The binder covers a surface of a DUF424 family protein from Thermoprotei that is built mainly from β-strands, together with nearby loops, short stretches of helix and the C-terminal tail. Aromatic and aliphatic side chains lie there beside exposed backbone groups, with charged residues toward one edge. The binder is a helical minibinder of 91 residues that meets this surface with its first and third helices.

Target sequence: MADLYSLKIIKTESSKTVLVCDAELLGKKFTESKGVLDISEEYYGGEIVEEEAVMTELINADYISLVGERSVNLGVKSGMIHPEAVTRISGIPYAIFVNTLF

Starting binder sequence: NLSREELQFIFSTVFQKMYQKILLDFEENKDEYKKMSDEELRELAEEFADEAIEEFIKEVGDGVDDEELFEKAKNKFARLILFELKALVSR

Folding the sequences together gives this model.
Amino acid sequence: MADLYSLKIIKTESSKTVLVCDAELLGKKFTESKGVLDISEEYYGGEIVEEEAVMTELINADYISLVGERSVNLGVKSGMIHPEAVTRISGIPYAIFVNTLF
Amino acid sequence: NLSREELQFIFSTVFQKMYQKILLDFEENKDEYKKMSDEELRELAEEFADEAIEEFIKEVGDGVDDEELFEKAKNKFARLILFELKALVSR
Repeated sequence: MADLYSLKIIKTESSKTVLVCDAELLGKKFTESKGVLDISEEYYGGEIVEEEAVMTELINADYISLVGERSVNLGVKSGMIHPEAVTRISGIPYAIFVNTLF
Repeated sequence: NLSREELQFIFSTVFQKMYQKILLDFEENKDEYKKMSDEELRELAEEFADEAIEEFIKEVGDGVDDEELFEKAKNKFARLILFELKALVSR
């Protein structure tokens, strides 16, 4: 009943990477002439969570990669993803946010 | 003068385009990528970052002359591209 996401967090000494996909997309791959979405478990596979956990982790991330209608919508809703930065491959939206440090 | 948000948008969209270019190249050249040493991947990441920084400078426009910004942006392109290359070859 609740929408589920795969949430993966990678931290280094000074950066936070957040990788999110709609849970049902894990393991799928879409290829077309203009691009590739390879939603590999090795890359996106993390803890299966609900929306609130995703929103909490997006806020201060330095690098965000989001795949799927629900995941990308959370990125836009949080203010981290500009709607015009959303790209679609085989109808599946994805977006990347990079914090440009100063 | 571009805002922080505008620079972030430009950087992210340039990176997204470069990332898709890399993914398409990987799909056609998997064996070659997977044979690369860590040093070869670093060199490849620098080559892609050289291309990305050219596009970034073009997108920020003629009115921006900030060598420190461009050096930092190029270094960030290289680091992110290397991260993604390492992820690709380990799949």

All structures and changes in binding described here are computed predictions, and none has been confirmed by measurement. Each variant is compared with the parent sequence, meaning the best design at that point. Mutations are always in the binder.

## Variant 1: E84F

Binder E84, in helix 3, hydrogen bonds to target Y43 and Y63 and also rests against Y43. Replacing it with phenylalanine is predicted to be deleterious.

F84 still touches Y43, but it cannot accept hydrogen bonds from the tyrosine hydroxyls. New contacts from binder Q8 to target T100 and from binder F15 to target V98 apparently do not make up for this. The tyrosines seem better served by a polar partner than by another ring, and E84 stays.

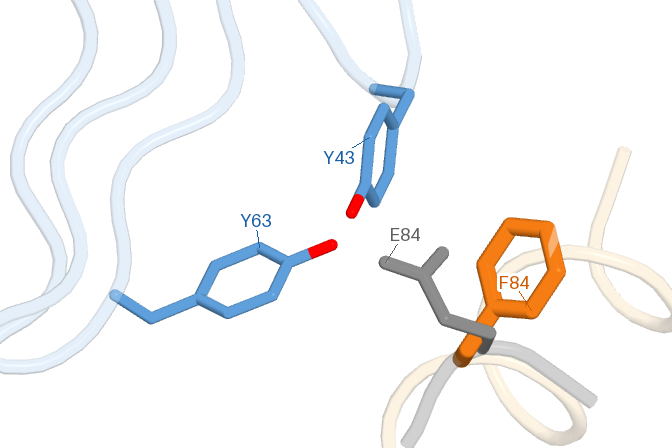
Close-up of E84F with target Y43 and Y63, showing the old side chain in gray, the new one in orange and target residues in blue. Each close-up shows one of several predicted models, with close polar atoms joined by dashes; only those that persist from model to model count as bonds in the text.

## Variant 2: E84W

The same glutamate, which links target Y43 and Y63, now becomes tryptophan. Computed binding goes down sharply.

W84 lies against Y43 and hydrogen bonds to neither tyrosine. Binder Y19 gains a contact with target Y94, but binder T13, Q16 and F83 lose theirs with target A85, A95 and I10, respectively. Both aromatic replacements give up the same polar interactions, and the bulkier indole may also disturb how the helices sit. The parent sequence is unchanged.

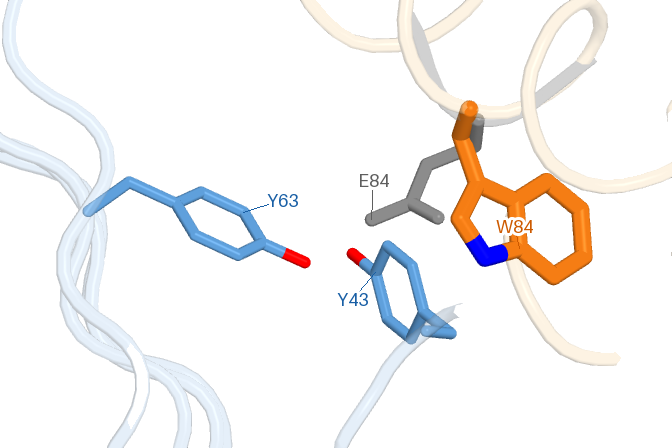
Close-up of E84W with target Y43 and Y63.

## Variant 3: F15G

Binder F15 projects from helix 1 onto target Y63 and I96. With glycine in its place, the variant is predicted to bind much worse.

No reliable bound arrangement emerges, so there are no new contacts to interpret. Glycine removes the whole nonpolar side chain from the middle of the interface and also tends to destabilize helices. Either effect could contribute, and F15 is retained.

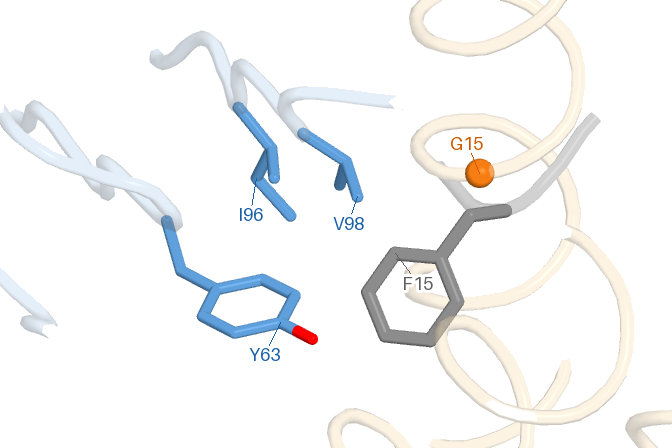
Close-up of F15G with target Y63, I96 and V98.

## Variant 4: F15W

Here the phenyl ring that covers target Y63 and I96 is enlarged to an indole. The mutation is predicted to be neutral.

W15 keeps both contacts, reaches target V98 and hydrogen bonds to Y63. Meanwhile binder T13, E27 and F83 lose their packing against target A85, V36 and I10, respectively. The site evidently has room for a larger ring, though the local gains may be offset by these small shifts elsewhere. The parent keeps F15.

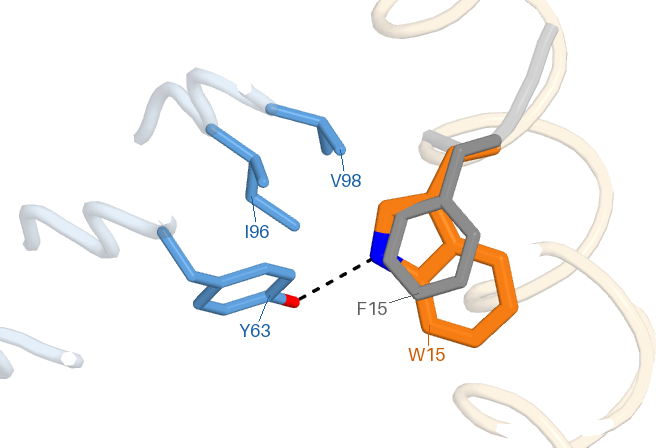
Close-up of F15W with target Y63, I96 and V98.

## Variant 5: L80K

Binder L80, in helix 3, sits against target Y63 and V98, next to the patch that binder F15 covers. Lysine here is predicted to be strongly harmful.

K80 touches Y63 but no longer V98, which F15 now contacts instead. The likely cost is that a charged amine enters a largely nonpolar site without finding a salt bridge or hydrogen bond on the target. L80 remains.

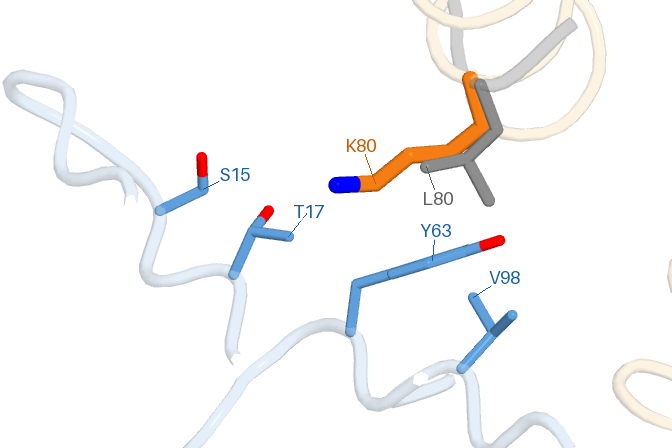
Close-up of L80K with target S15, T17, Y63 and V98.

## Variant 6: F15Y

This mutation adds a hydroxyl to the binder ring that contacts target Y63 and I96. Computed binding goes down.

Y15 touches the same residues, and binder Q8 gains a hydrogen bond to target N99. Binder T13 and F83 lose contact with target A85 and I10, but that also happens with the neutral F15W, so it does not explain the result. One possibility is that the hydroxyl is partly buried without a partner, whereas tryptophan's polar group finds one in Y63. The mutation is not carried forward.

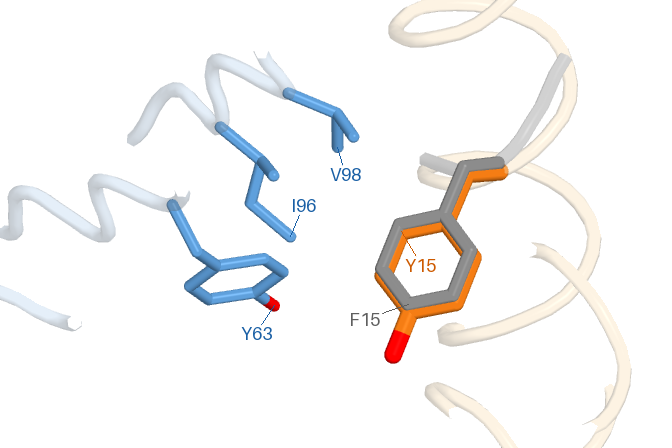
Close-up of F15Y with target Y63, I96 and V98.

## Variant 7: S12D

Binder S12, in helix 1, hydrogen bonds to the backbone of target V98. Aspartate at this position is predicted to be highly deleterious.

D12 preserves a hydrogen bond to that backbone and touches target F97, and binder L7 and Q8 make new contacts toward the target's tail. Farther along the helix, binder T13, Q16 and L24 lose contact with target A85, A95 and V36, respectively. A larger, charged group so close to the strand may be costly to strip of water and may nudge the helix out of place. S12 stays.

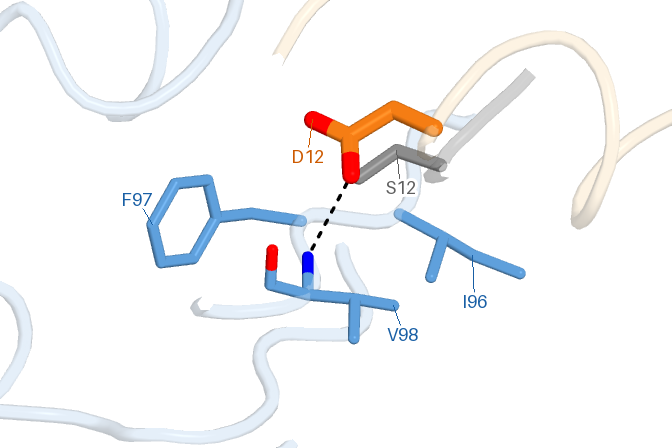
Close-up of S12D with target I96, F97 and V98.

## Variant 8: R4K

Binder R4, near the start of helix 1, only grazes target T100 and F102. Exchanging it for lysine leaves computed binding about the same.

K4 rests against target L101. Both side chains are long, flexible and positive, and at this edge of the interface they seem interchangeable. The parent keeps R4.

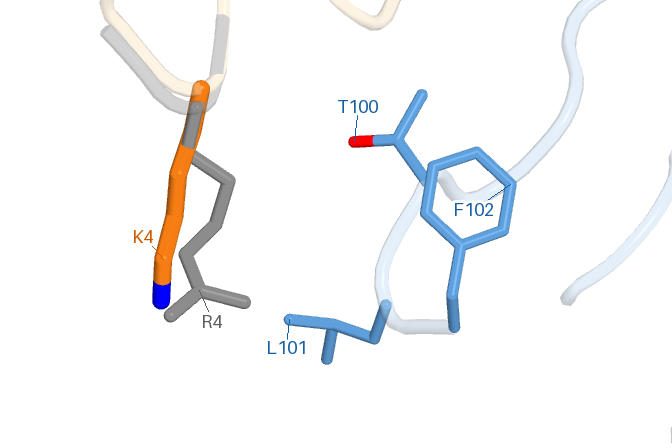
Close-up of R4K with target T100, L101 and F102.

## Variant 9: L80M

The binder leucine that contacts target Y63 and V98 is changed to methionine. This variant is predicted to bind worse.

M80 touches both residues, while binder F83 loses target I10. That loss also occurs in the neutral F15W, so the contacts give no clear explanation. Methionine costs less than lysine, consistent with a nonpolar site, but branched leucine may fit more snugly than either flexible chain. L80 is retained.

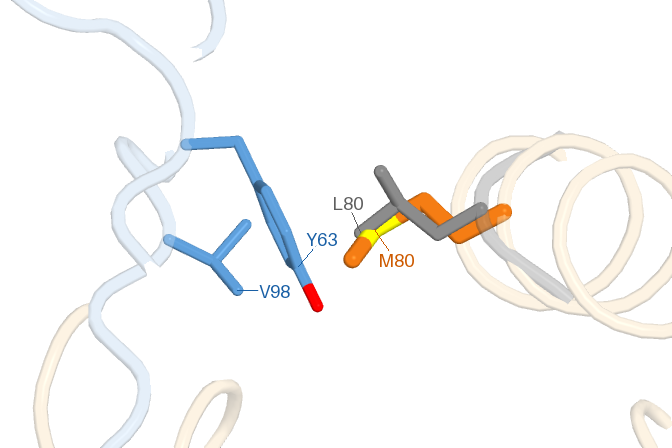
Close-up of L80M with target Y63 and V98.

## Variant 10: Q8R

Binder Q8, early in helix 1, lies against target F97. Mutating it to arginine is predicted to be beneficial.

R8 keeps the F97 contact, extends along target N99 and L101, and hydrogen bonds to the backbone of N99. Binder S12 also comes into contact with F97, while binder F9, F11 and T13 lose contact with target E84, T100 and A85, respectively. Arginine probably suits this spot because its long stem can lie on nonpolar groups while its tip donates a hydrogen bond to the backbone. The Q8R variant becomes the parent sequence.

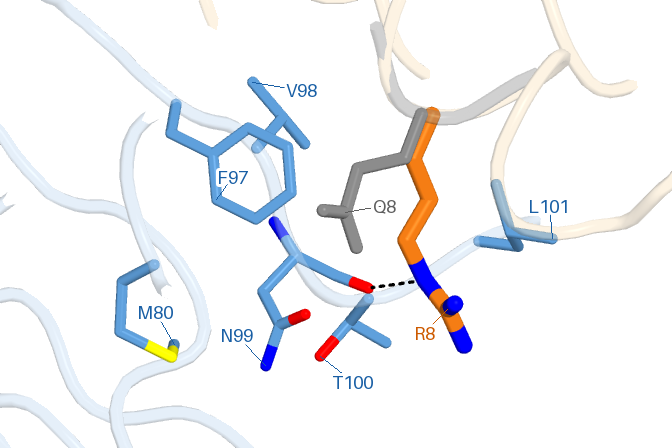
Close-up of Q8R with target M80, F97, V98, N99, T100 and L101.

## Variant 11: Y19Q

Binder Y19, one helical turn beyond F15, covers target I96. With glutamine here, computed binding goes down steeply.

Q19 hydrogen bonds to target Y63 and Y94 but gives up I96. Binder L23, F83 and E84 also lose their packing against target V36, I10 and Y43, respectively. The new hydrogen bonds appear to be a poor exchange for a broad ring over a hydrophobic side chain. Y19 stays in the parent.

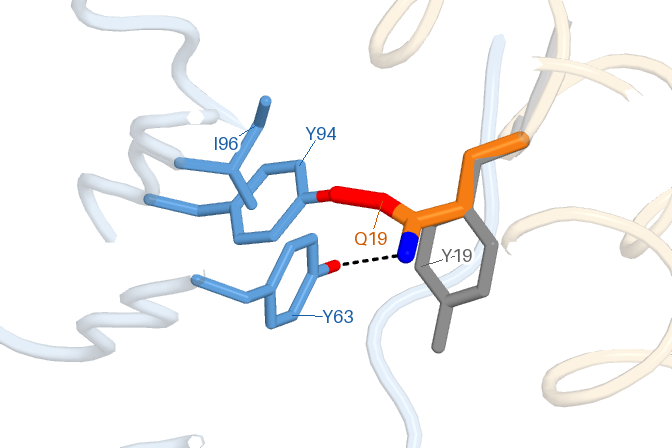
Close-up of Y19Q with target Y63, Y94 and I96.

## Variant 12: S12L

In the current parent, binder S12 touches target F97 as well as hydrogen bonding to the V98 backbone. Leucine in its place is predicted to be very harmful.

The variant yields no trustworthy model of the complex. Leucine has no hydroxyl for the hydrogen bond and, like aspartate, is larger than serine, so it may not fit where the helix runs close to the strand. The serine is kept.

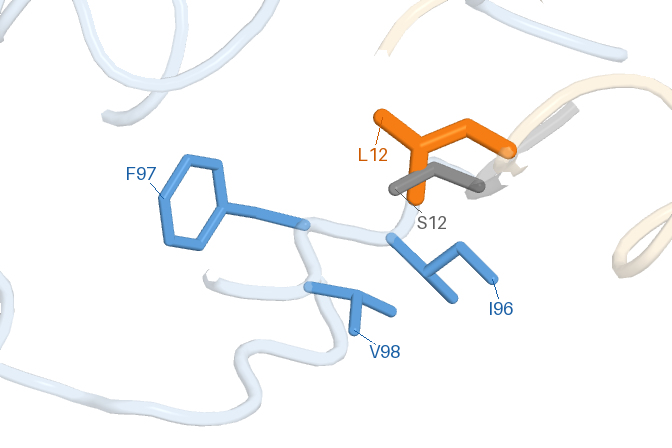
Close-up of S12L with target I96, F97 and V98.

## Variant 13: F9E

Binder F9, in helix 1, contacts target H82 and A85. A change to glutamate is predicted to be harmless, though it brings no gain.

E9 stays against H82 and hydrogen bonds to it, while the A85 contact disappears. The position is probably exposed enough for a polar interaction with the histidine to stand in for aromatic packing. The parent retains F9.

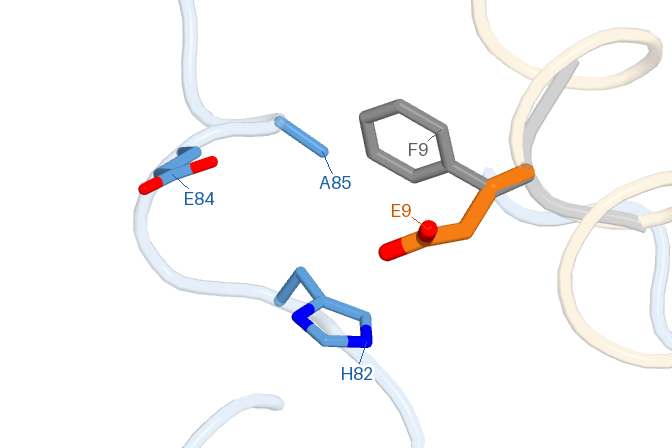
Close-up of F9E with target H82, E84 and A85.

## Variant 14: S12R

The binder serine beside target F97 and the V98 backbone now becomes arginine. The variant is predicted to bind far worse.

R12 maintains both interactions, and binder F9 regains its contact with target E84. However, binder R8 loses target F97, and binder Q16 loses both its contact with target Y94 and its hydrogen bond to the I96 backbone. Acidic, nonpolar and basic replacements all fare badly here, which points to size as the shared problem. S12 remains.

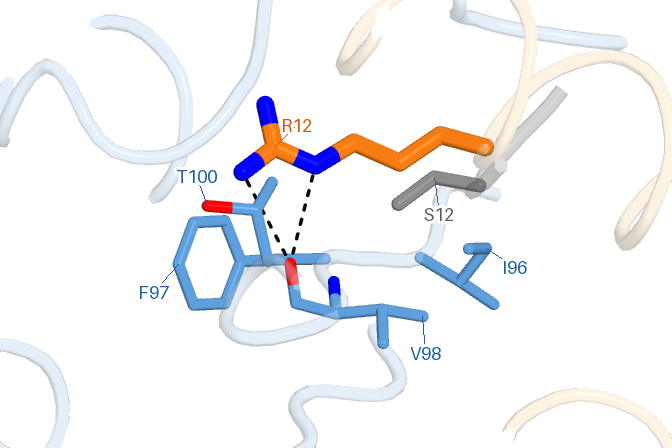
Close-up of S12R with target I96, F97, V98 and T100.

## Variant 15: L23M

Binder L23, in the later part of helix 1, rests on target V36. Methionine here is predicted to be helpful.

M23 touches the same valine and no other contact changes, so the contacts alone do not account for the gain. The longer, more flexible side chain may settle over V36 more comfortably. L23M joins Q8R in the parent sequence.

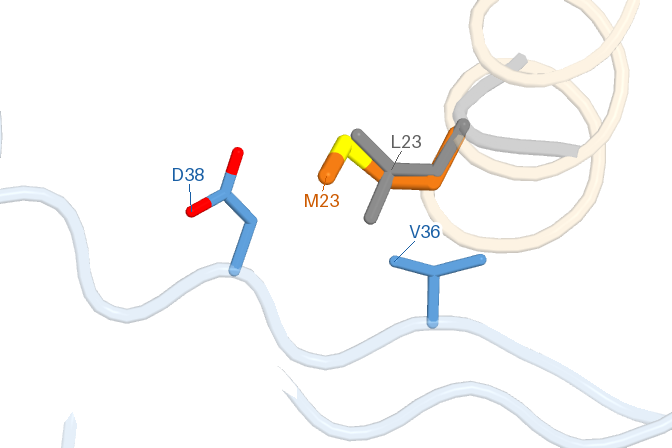
Close-up of L23M with target V36 and D38.

## Variant 16: A73L

Binder A73, in helix 3, touches F102, the target's last residue. Enlarging it to leucine is predicted to be neutral.

L73 contacts target L101 as well as F102. The tail may be too mobile for extra packing against it to count for much. The parent keeps A73.

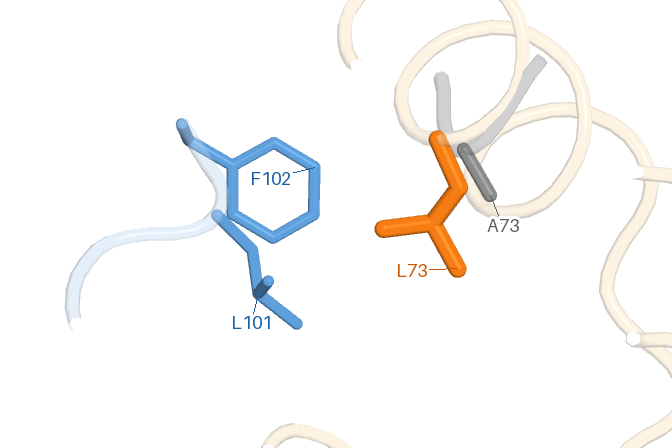
Close-up of A73L with target L101 and F102.

## The final design

The best design overall is Q8R/L23M, which is predicted to bind much better than the starting binder and has a confidently modelled interface.

Final binder sequence: NLSREELRFIFSTVFQKMYQKIMLDFEENKDEYKKMSDEELRELAEEFADEAIEEFIKEVGDGVDDEELFEKAKNKFARLILFELKALVSR

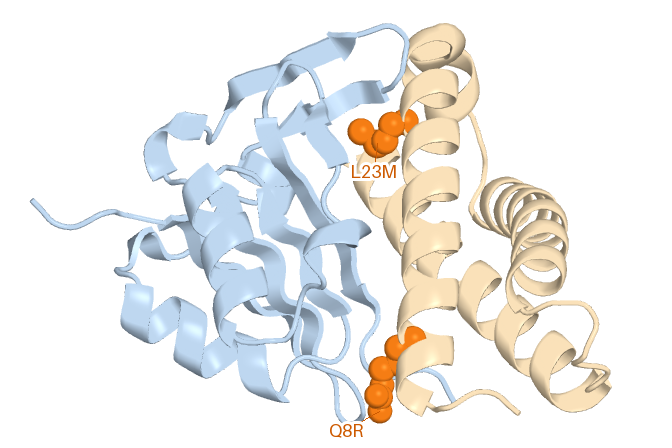
The whole final complex, with the target in pale blue, the binder in pale orange and the Q8R and L23M side chains as orange spheres.

## What this target wants from a binder

The predictions favor nonpolar cover over target Y63, I96 and V98, supplied by binder positions 15, 19 and 80. Phenylalanine or tryptophan suits position 15, tyrosine suits 19, and leucine does better than methionine at 80. Farther along helix 1, methionine is preferred to leucine at position 23, over target V36.

Around this patch, they favor well-placed polar groups: a small serine at binder position 12 against the target V98 backbone, an arginine at 8 reaching the target N99 backbone, and a glutamate at 84 linking target Y43 and Y63. Binder Q16 and Q20 also hydrogen bond to the target in the final model, but no variant tests them. Binder positions 4, 9 and 73 tolerate the substitutions tried without predicted benefit.

The changes to avoid, according to the predictions, are larger side chains at position 12, aromatic rings in place of E84, glycine or tyrosine at 15, glutamine at 19 and lysine at 80.